Design trials on a minibinder for a KEOPS complex subunit

The target was a KEOPS complex subunit from Nitrososphaerota.

Target sequence: MGLSFEGEPIRAVLEITYDSEEEARLVASALSPDNLPLPDGLRLSMYAEERKLVLEVECRRSVHSLLNTLDDVLSMASLINKVISEVKAKINK

Starting binder: PSEEEKLKELAEEAKKEVQEKAKGKKSVEASLDMYTEDGEDYLEFSVSINGISISLNFLVEQVREEQFRVFLRMVEIVLEAQ

Predicted starting complex, target first:
Amino acid sequence: MGLSFEGEPIRAVLEITYDSEEEARLVASALSPDNLPLPDGLRLSMYAEERKLVLEVECRRSVHSLLNTLDDVLSMASLINKVISEVKAKINK
Amino acid sequence: PSEEEKLKELAEEAKKEVQEKAKGKKSVEASLDMYTEDGEDYLEFSVSINGISISLNFLVEQVREEQFRVFLRMVEIVLEAQ
Repeated sequence: MGLSFEGEPIRAVLEITYDSEEEARLVASALSPDNLPLPDGLRLSMYAEERKLVLEVECRRSVHSLLNTLDDVLSMASLINKVISEVKAKINK
Repeated sequence: PSEEEKLKELAEEAKKEVQEKAKGKKSVEASLDMYTEDGEDYLEFSVSINGISISLNFLVEQVREEQFRVFLRMVEIVLEAQ
């Protein structure tokens, strides 16, 4: 039962709901895990599902790294969405 | 008070703090759920505010006062993203 004390896995799911499926897909594409610095002991899976961006994380070492990663993802997602909105406004007018 | 009772009190305090910090928000949900998977007991902390949600799963044996502080920090992260 306590066989994994030192690698204590913590699982986290982050979901962000956008106004449209297009926004969710664009943000998820821009945030691709290949573009994120990832410390050892974190495994990420990110995808869009309908209007949601979904990030699944498994953390085996530092919960502080997990929280920092979630905070960074939220910050980057917000910035990306703002850029997307600005580009759309310029294209449409 | 037992460790289980102390953890339960901390969970209730955390839930109240979430409700206070989220006062005025329309979509606020917070929950603590326990479940068993493959012979191990897990505790799931969840918060959802205005279309942003985070859940964490811990082995129950790992849960101490520090894990509730992690949960509260996670709630702050979601609130700051509003």

All structures and binding effects described here were computed, and none was measured.

Trial 1 made E40A, I52V, L56F and I77V in the starting binder, the first parent. Binder Ile52 had touched target Leu74, Leu56 target Ala12, and Ile77 target Leu67 and Asp71, while Glu40 had no steady partner. Predicted binding got far worse, and the parent stayed. No reliable pose emerged, so contacts could not single out a cause.

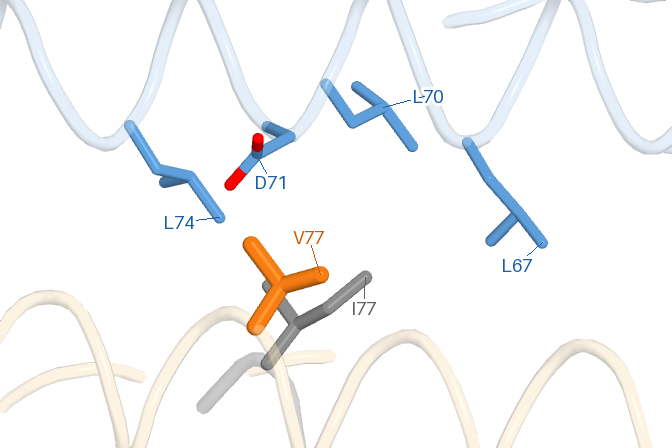
I77V beside target Leu67, Leu70, Asp71 and Leu74, with the old side chain gray, the new one orange and target residues blue. In every panel, a dashed line is a polar contact in that particular model; the description keeps to bonds found in a majority of the models.

Trial 2 made E40K, E65D and Q67F, all at positions without steady target contacts. With these changes, the modelled association seemed to improve, and the variant became the parent. Binder Lys40 formed a salt bridge with target Glu8, which also gained hydrogen bonds from binder Tyr42 and Gln62. Binder Val63 met the target's own Val63, while Ile54 left target Leu14. Removing a negative charge near Glu8 may have helped, though no change was isolated.

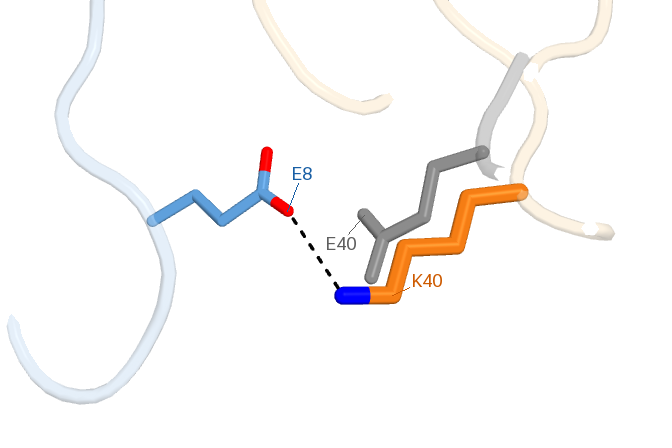
E40K and target Glu8, with the old binder laid onto the new pose.

Trial 3 made Y42F, I54A, Q62E and E66I. Binder Tyr42 and Gln62 had hydrogen-bonded to target Glu8, and Glu66 to target His64, while Ile54 lay against target Leu70. Were these adopted, the target was expected to be held far more weakly, so the parent stayed. The pose was uncertain. Lost hydrogen-bonding groups and a cavity left by alanine were both plausible causes.

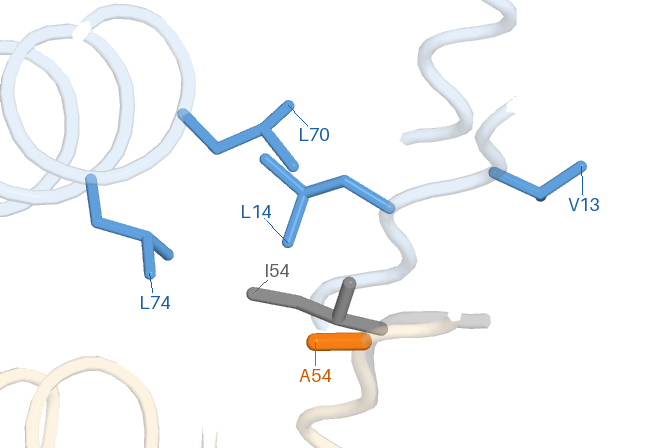
I54A on the parent's pose, near target Val13, Leu14, Leu70 and Leu74.

Trial 4 made L56I, N57M and A81V. Binder Leu56 had touched target Ala12 and Leu66, Asn57 had paired backbones with target Arg11, and Ala81 had touched target Leu74. Computed binding got much worse, and the changes were dropped. The pose shifted: Ile56 missed target Leu66, and binder Ile52, Ile54 and Val63 lost packing, although Val81 reached target Ser78 and Met57 kept the backbone pairing. Different branching at 56 or extra bulk at 81 may have disturbed the fit.

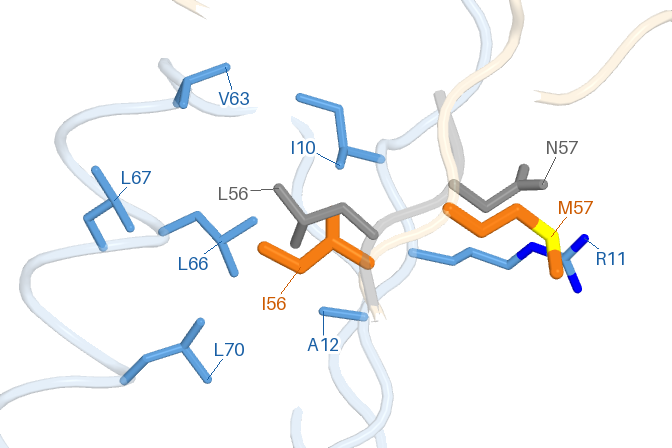
L56I and N57M among target Ile10, Arg11, Ala12 and Leu66.

Trial 5 made E4K, K40E and D65E. Of the old binder residues, only Lys40 had a steady partner, target Glu8. The predicted association seemed to deteriorate sharply, and the parent was kept. The binder took a different pose, with none of the new residues in steady contact. Repulsion between binder Glu40 and target Glu8 was a possible reason.

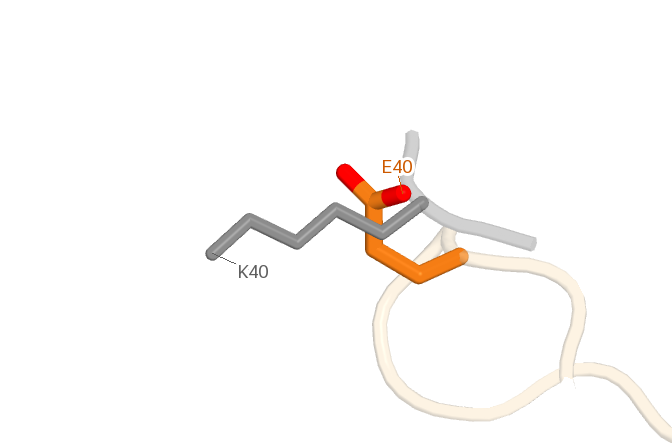
K40E, with the old binder laid onto the new pose and no target residue near enough to draw.

Trial 6 made I54V, Q62L and E80A. Binder Ile54 had touched target Leu70, Gln62 had bonded to the backbone of target Glu8, and Glu80 had sat near the like-charged target Asp71. The target was predicted to be held about equally tightly, and the parent stayed. Binder Val54 only grazed the target, Leu62 rested on target Ile10, and Gly51 lost a hydrogen bond to target Thr17. New packing and relief of repulsion may have offset the losses.

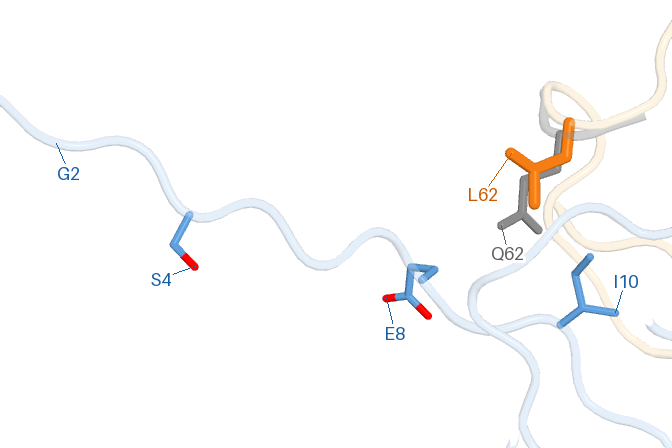
Q62L near target Gly2, Ser4, Glu8 and Ile10.

Trial 7 made S53V, L56S and V63Q. Binder Ser53 had paired backbones with target Glu15, Leu56 had touched target Ala12 and Leu66, and Val63 target Val63. When it came to this set, predicted binding got far worse, and it was discarded. No dependable pose was found. Polar side chains probably suited the two hydrophobic sites poorly.

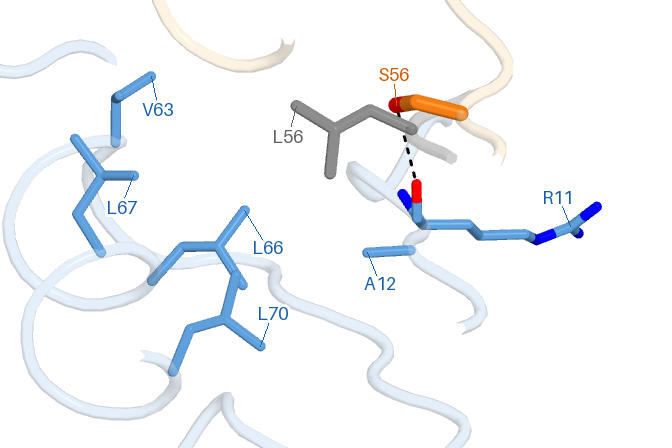
L56S among target Ala12, Val63, Leu66 and Leu70.

Trial 8 made L56D, F58M and I77L. Binder Leu56 had rested on target Ala12 and Leu66, Phe58 on target Ile10, and Ile77 on target Leu67 and Asp71. The modelled association seemed to deteriorate greatly, leaving the parent in place. The binder could not be placed reliably. Burying a charge costs its hydration, which made Asp56 a likely contributor.

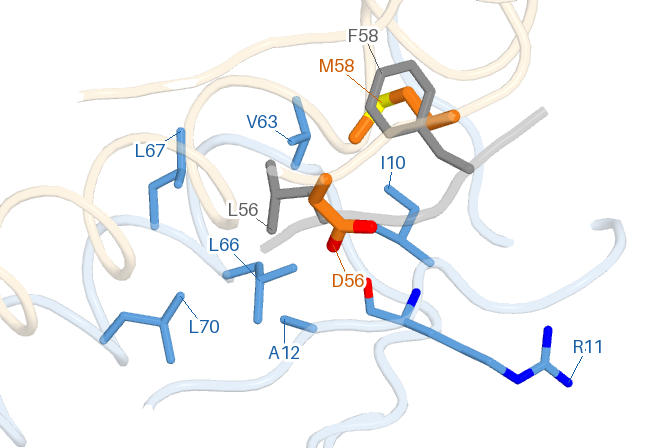
L56D and F58M on the parent's pose, near target Ile10, Ala12 and Leu66.

Trial 9 made I52G, I54P, S55E and E66V. Binder Ile52 and Ile54 had covered target Leu74 and Leu70, Ser55 had paired backbones with target Val13, and Glu66 had bonded to target His64. If adopted, these were expected to loosen the hold greatly, so the parent stayed. In a different pose, Gly52 brushed target Thr17 and Asp19, and the other new residues had no steady contacts. Flexible glycine and proline, which lacks a backbone NH, probably undermined the pairing strand.

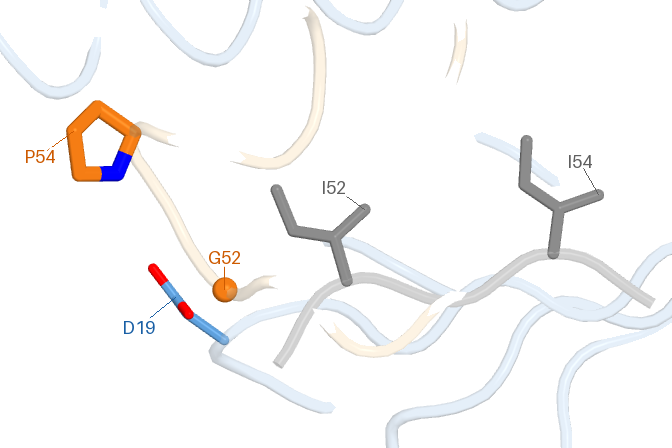
I52G and I54P with target Asp19, the old binder laid onto the new pose.

Trial 10 made K25Y, M34F, K40H and N57T. Binder Lys25 and Met34 had no steady target contacts, Lys40 had bridged to target Glu8, and Asn57 had paired with target Arg11. Predicted binding got better, and this variant became the parent. Thr57 kept the backbone pairing, while His40 made no steady contact, so the salt bridge appeared dispensable. The contacts did not explain the gain, though threonine's preference for strands may have contributed.

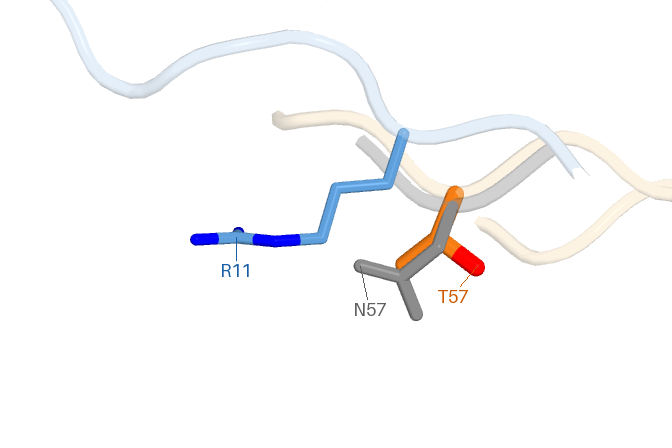
N57T beside target Arg11.

Trial 11 made I52P, T57N and I77L. Binder Ile52 had touched target Leu74, Thr57 had paired with target Arg11, and Ile77 had touched target Leu67 and Asp71. With these, the computed association seemed to deteriorate severely, and the parent was retained. No trustworthy pose resulted. Proline in the strand was the likeliest cause, since earlier parents had accommodated Asn57.

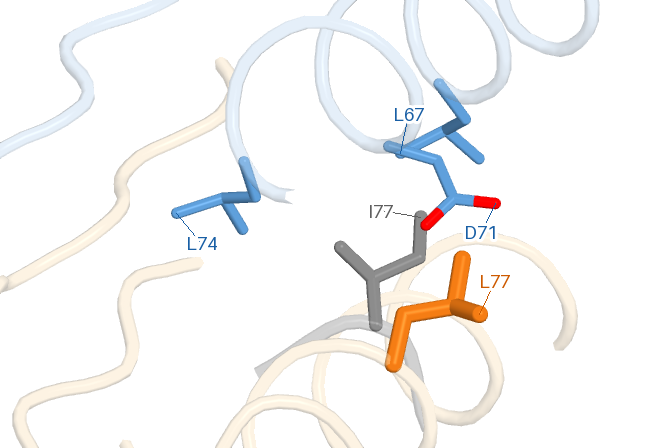
I77L on the parent's pose, beside target Leu67, Asp71 and Leu74.

Trial 12 made G51N, I52P, I54P and E66L. Binder Gly51 and Glu66 had bonded to target Thr17 and His64, and the two isoleucines had covered target Leu74 and Leu70. The target was predicted to be held far more weakly, and the parent stayed. The pose was unresolved. The prolines plausibly distorted the strand while removing its hydrophobic packing.

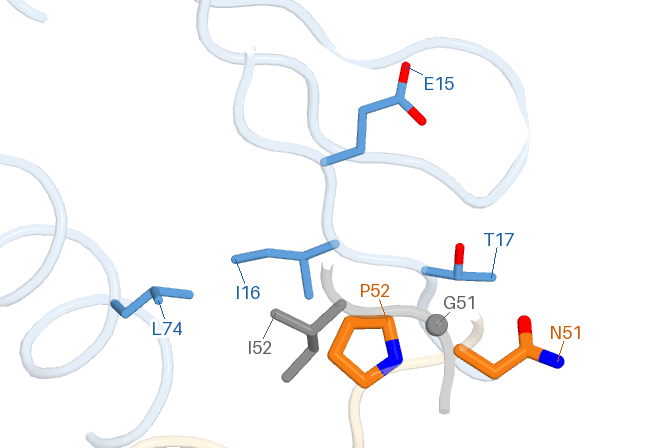
I52P and G51N on the parent's pose, near target Glu15, Ile16, Thr17 and Leu74.

Trial 13 made G51H, T57A, Q62N and M74L. Binder Gly51, Thr57 and Gln62 had bonded to target Thr17, Arg11 and Glu8 respectively, and Met74 had grazed target Leu67. Modelled binding got worse, and nothing was carried forward. Backbone pairing survived, but Asn62 had no steady contact, Leu56 left target Leu66, and Ile54 traded target Leu70 for Leu14. Asparagine may have been too short to reach Glu8.

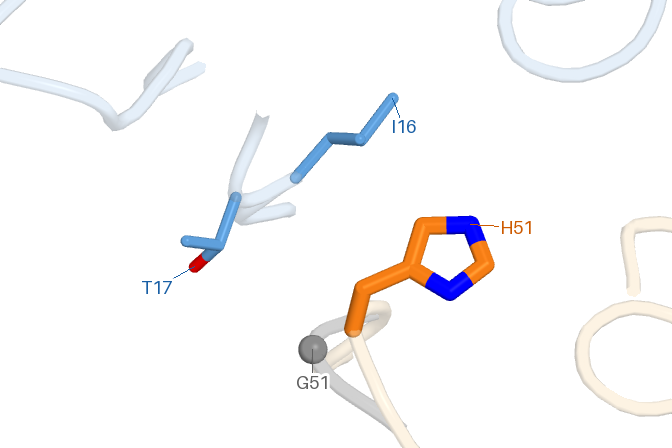
G51H beside target Ile16 and Thr17.

Trial 14 made S53D, L59G and A81S. Binder Ser53 had paired with target Glu15, Leu59 had touched target Glu8, and Ala81 target Leu74. The predicted association seemed to deteriorate, and the parent stayed. Asp53 kept the pairing but put a like charge beside target Glu15, Gly59 only brushed target Phe5, and Ser81 still touched target Leu74. Repulsion and lost leucine packing could each have contributed.

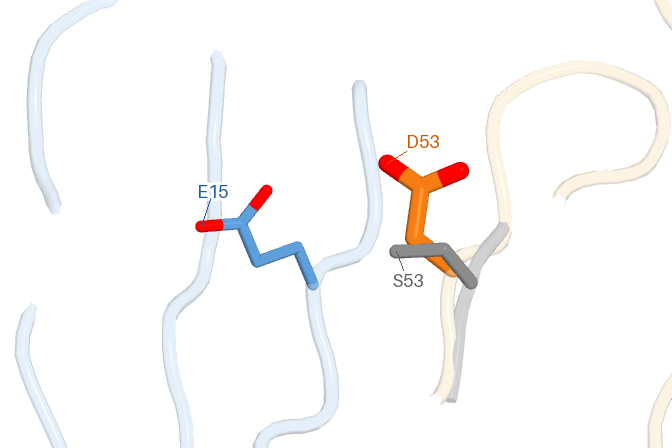
S53D beside target Glu15.

Trial 15 made I49L, I52L and I77L. Binder Ile49 had no steady partner, Ile52 had touched target Leu74, and Ile77 target Leu67 and Asp71. With the leucines adopted, the target was expected to be held more weakly, so the parent was kept. Leu52 retained its contact, but Leu77 lost target Leu67 and Ile54 lost target Leu70. Side-chain shape apparently mattered as well as hydrophobicity.

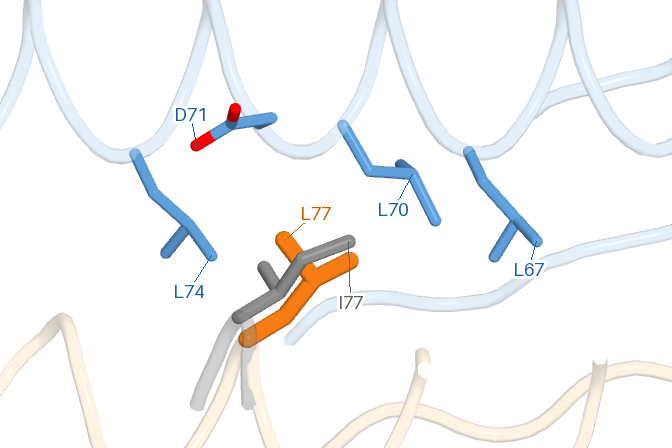
I77L among target Leu67, Leu70, Asp71 and Leu74.

Trial 16 made M74L, I77L, E80D and A81E. Binder Met74 had grazed target Leu67, Ile77 had touched target Leu67 and Asp71, Glu80 had sat near that aspartate, and Ala81 had touched target Leu74. Predicted binding got worse, and the parent stayed. Leu77 and Glu81 kept those contacts, but binder Ile52 and Ile54 came away from target Leu74 and Leu70. A larger, charged residue at 81 may have disturbed the neighboring strand's packing.

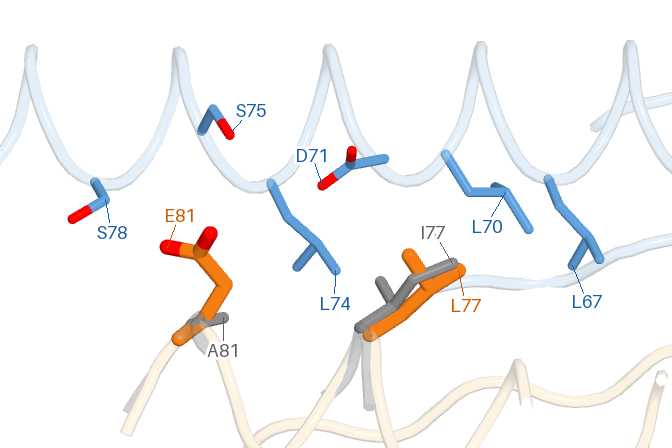
I77L and A81E near target Leu67, Asp71, Leu74 and Ser78.

Trial 17 made G51M, I52D and E66Q. Binder Gly51 and Glu66 had bonded to target Thr17 and His64, and Ile52 had covered target Leu74. The modelled association seemed to deteriorate greatly, and the changes were dropped. The binder sat differently, with no steady contacts at these positions. Aspartate probably suited the surface of Leu74 poorly.

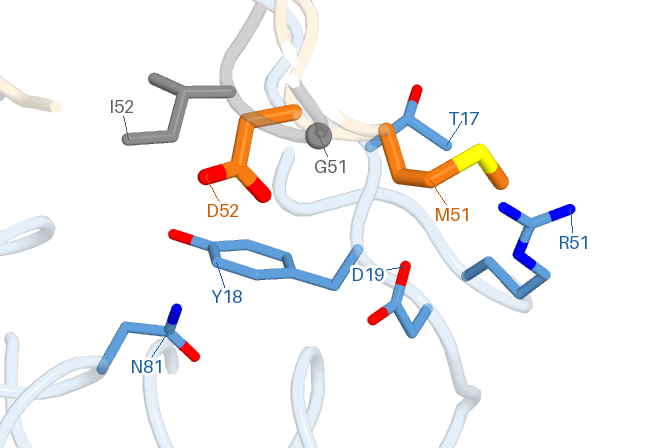
G51M and I52D near target Thr17, Tyr18 and Asp19, with the old binder laid onto the new pose.

The best design came from trial 10 and was predicted to bind far better than the start. It carried K25Y, M34F, E40H, N57T, E65D and Q67F.

Final binder: PSEEEKLKELAEEAKKEVQEKAKGYKSVEASLDFYTEDGHDYLEFSVSINGISISLTFLVEQVRDEFFRVFLRMVEIVLEAQ

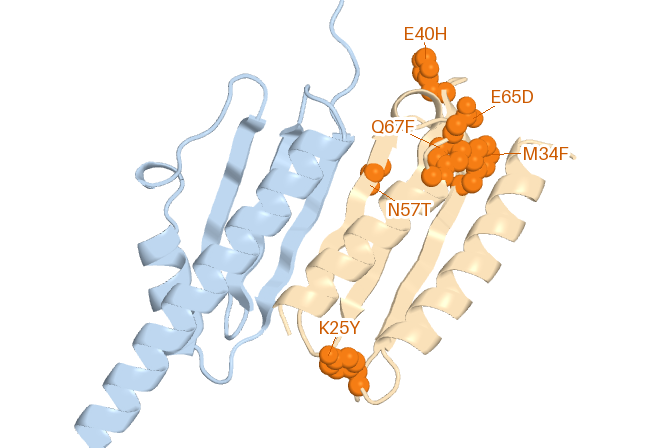
The final complex, with the target pale blue, the binder pale orange and side chains that differ from the start as orange spheres.

The predictions favored a binder strand paired with the target's, joining the backbones of binder Gly51, Ser53, Ser55 and Thr57 to target Thr17, Glu15, Val13 and Arg11. The alternating binder positions suited hydrophobic side chains: Ile52 on target Leu74, Ile54 on Leu70, Leu56 on Ala12 and Leu66, and Phe58 on Ile10. Valine at 54 was tolerated in one combination. On the binder's helix, Val70, Ile77 and a small Ala81 covered target Val63, Leu67 and Leu74, with Arg73 bridging to target Asp71. Binder Gln62 and Glu66 added hydrogen bonds to target Glu8 and His64.

Because changes always came in groups, individual preferences remained inferences. The predictions argued against proline or glycine in the binder's pairing strand, polar or charged residues at 52 and 56, and acids at 40 and 53 near the target's glutamates. Even conservative swaps at 52, 56 and 77 appeared only in variants with weaker predicted binding, which favored keeping isoleucine, leucine and isoleucine there.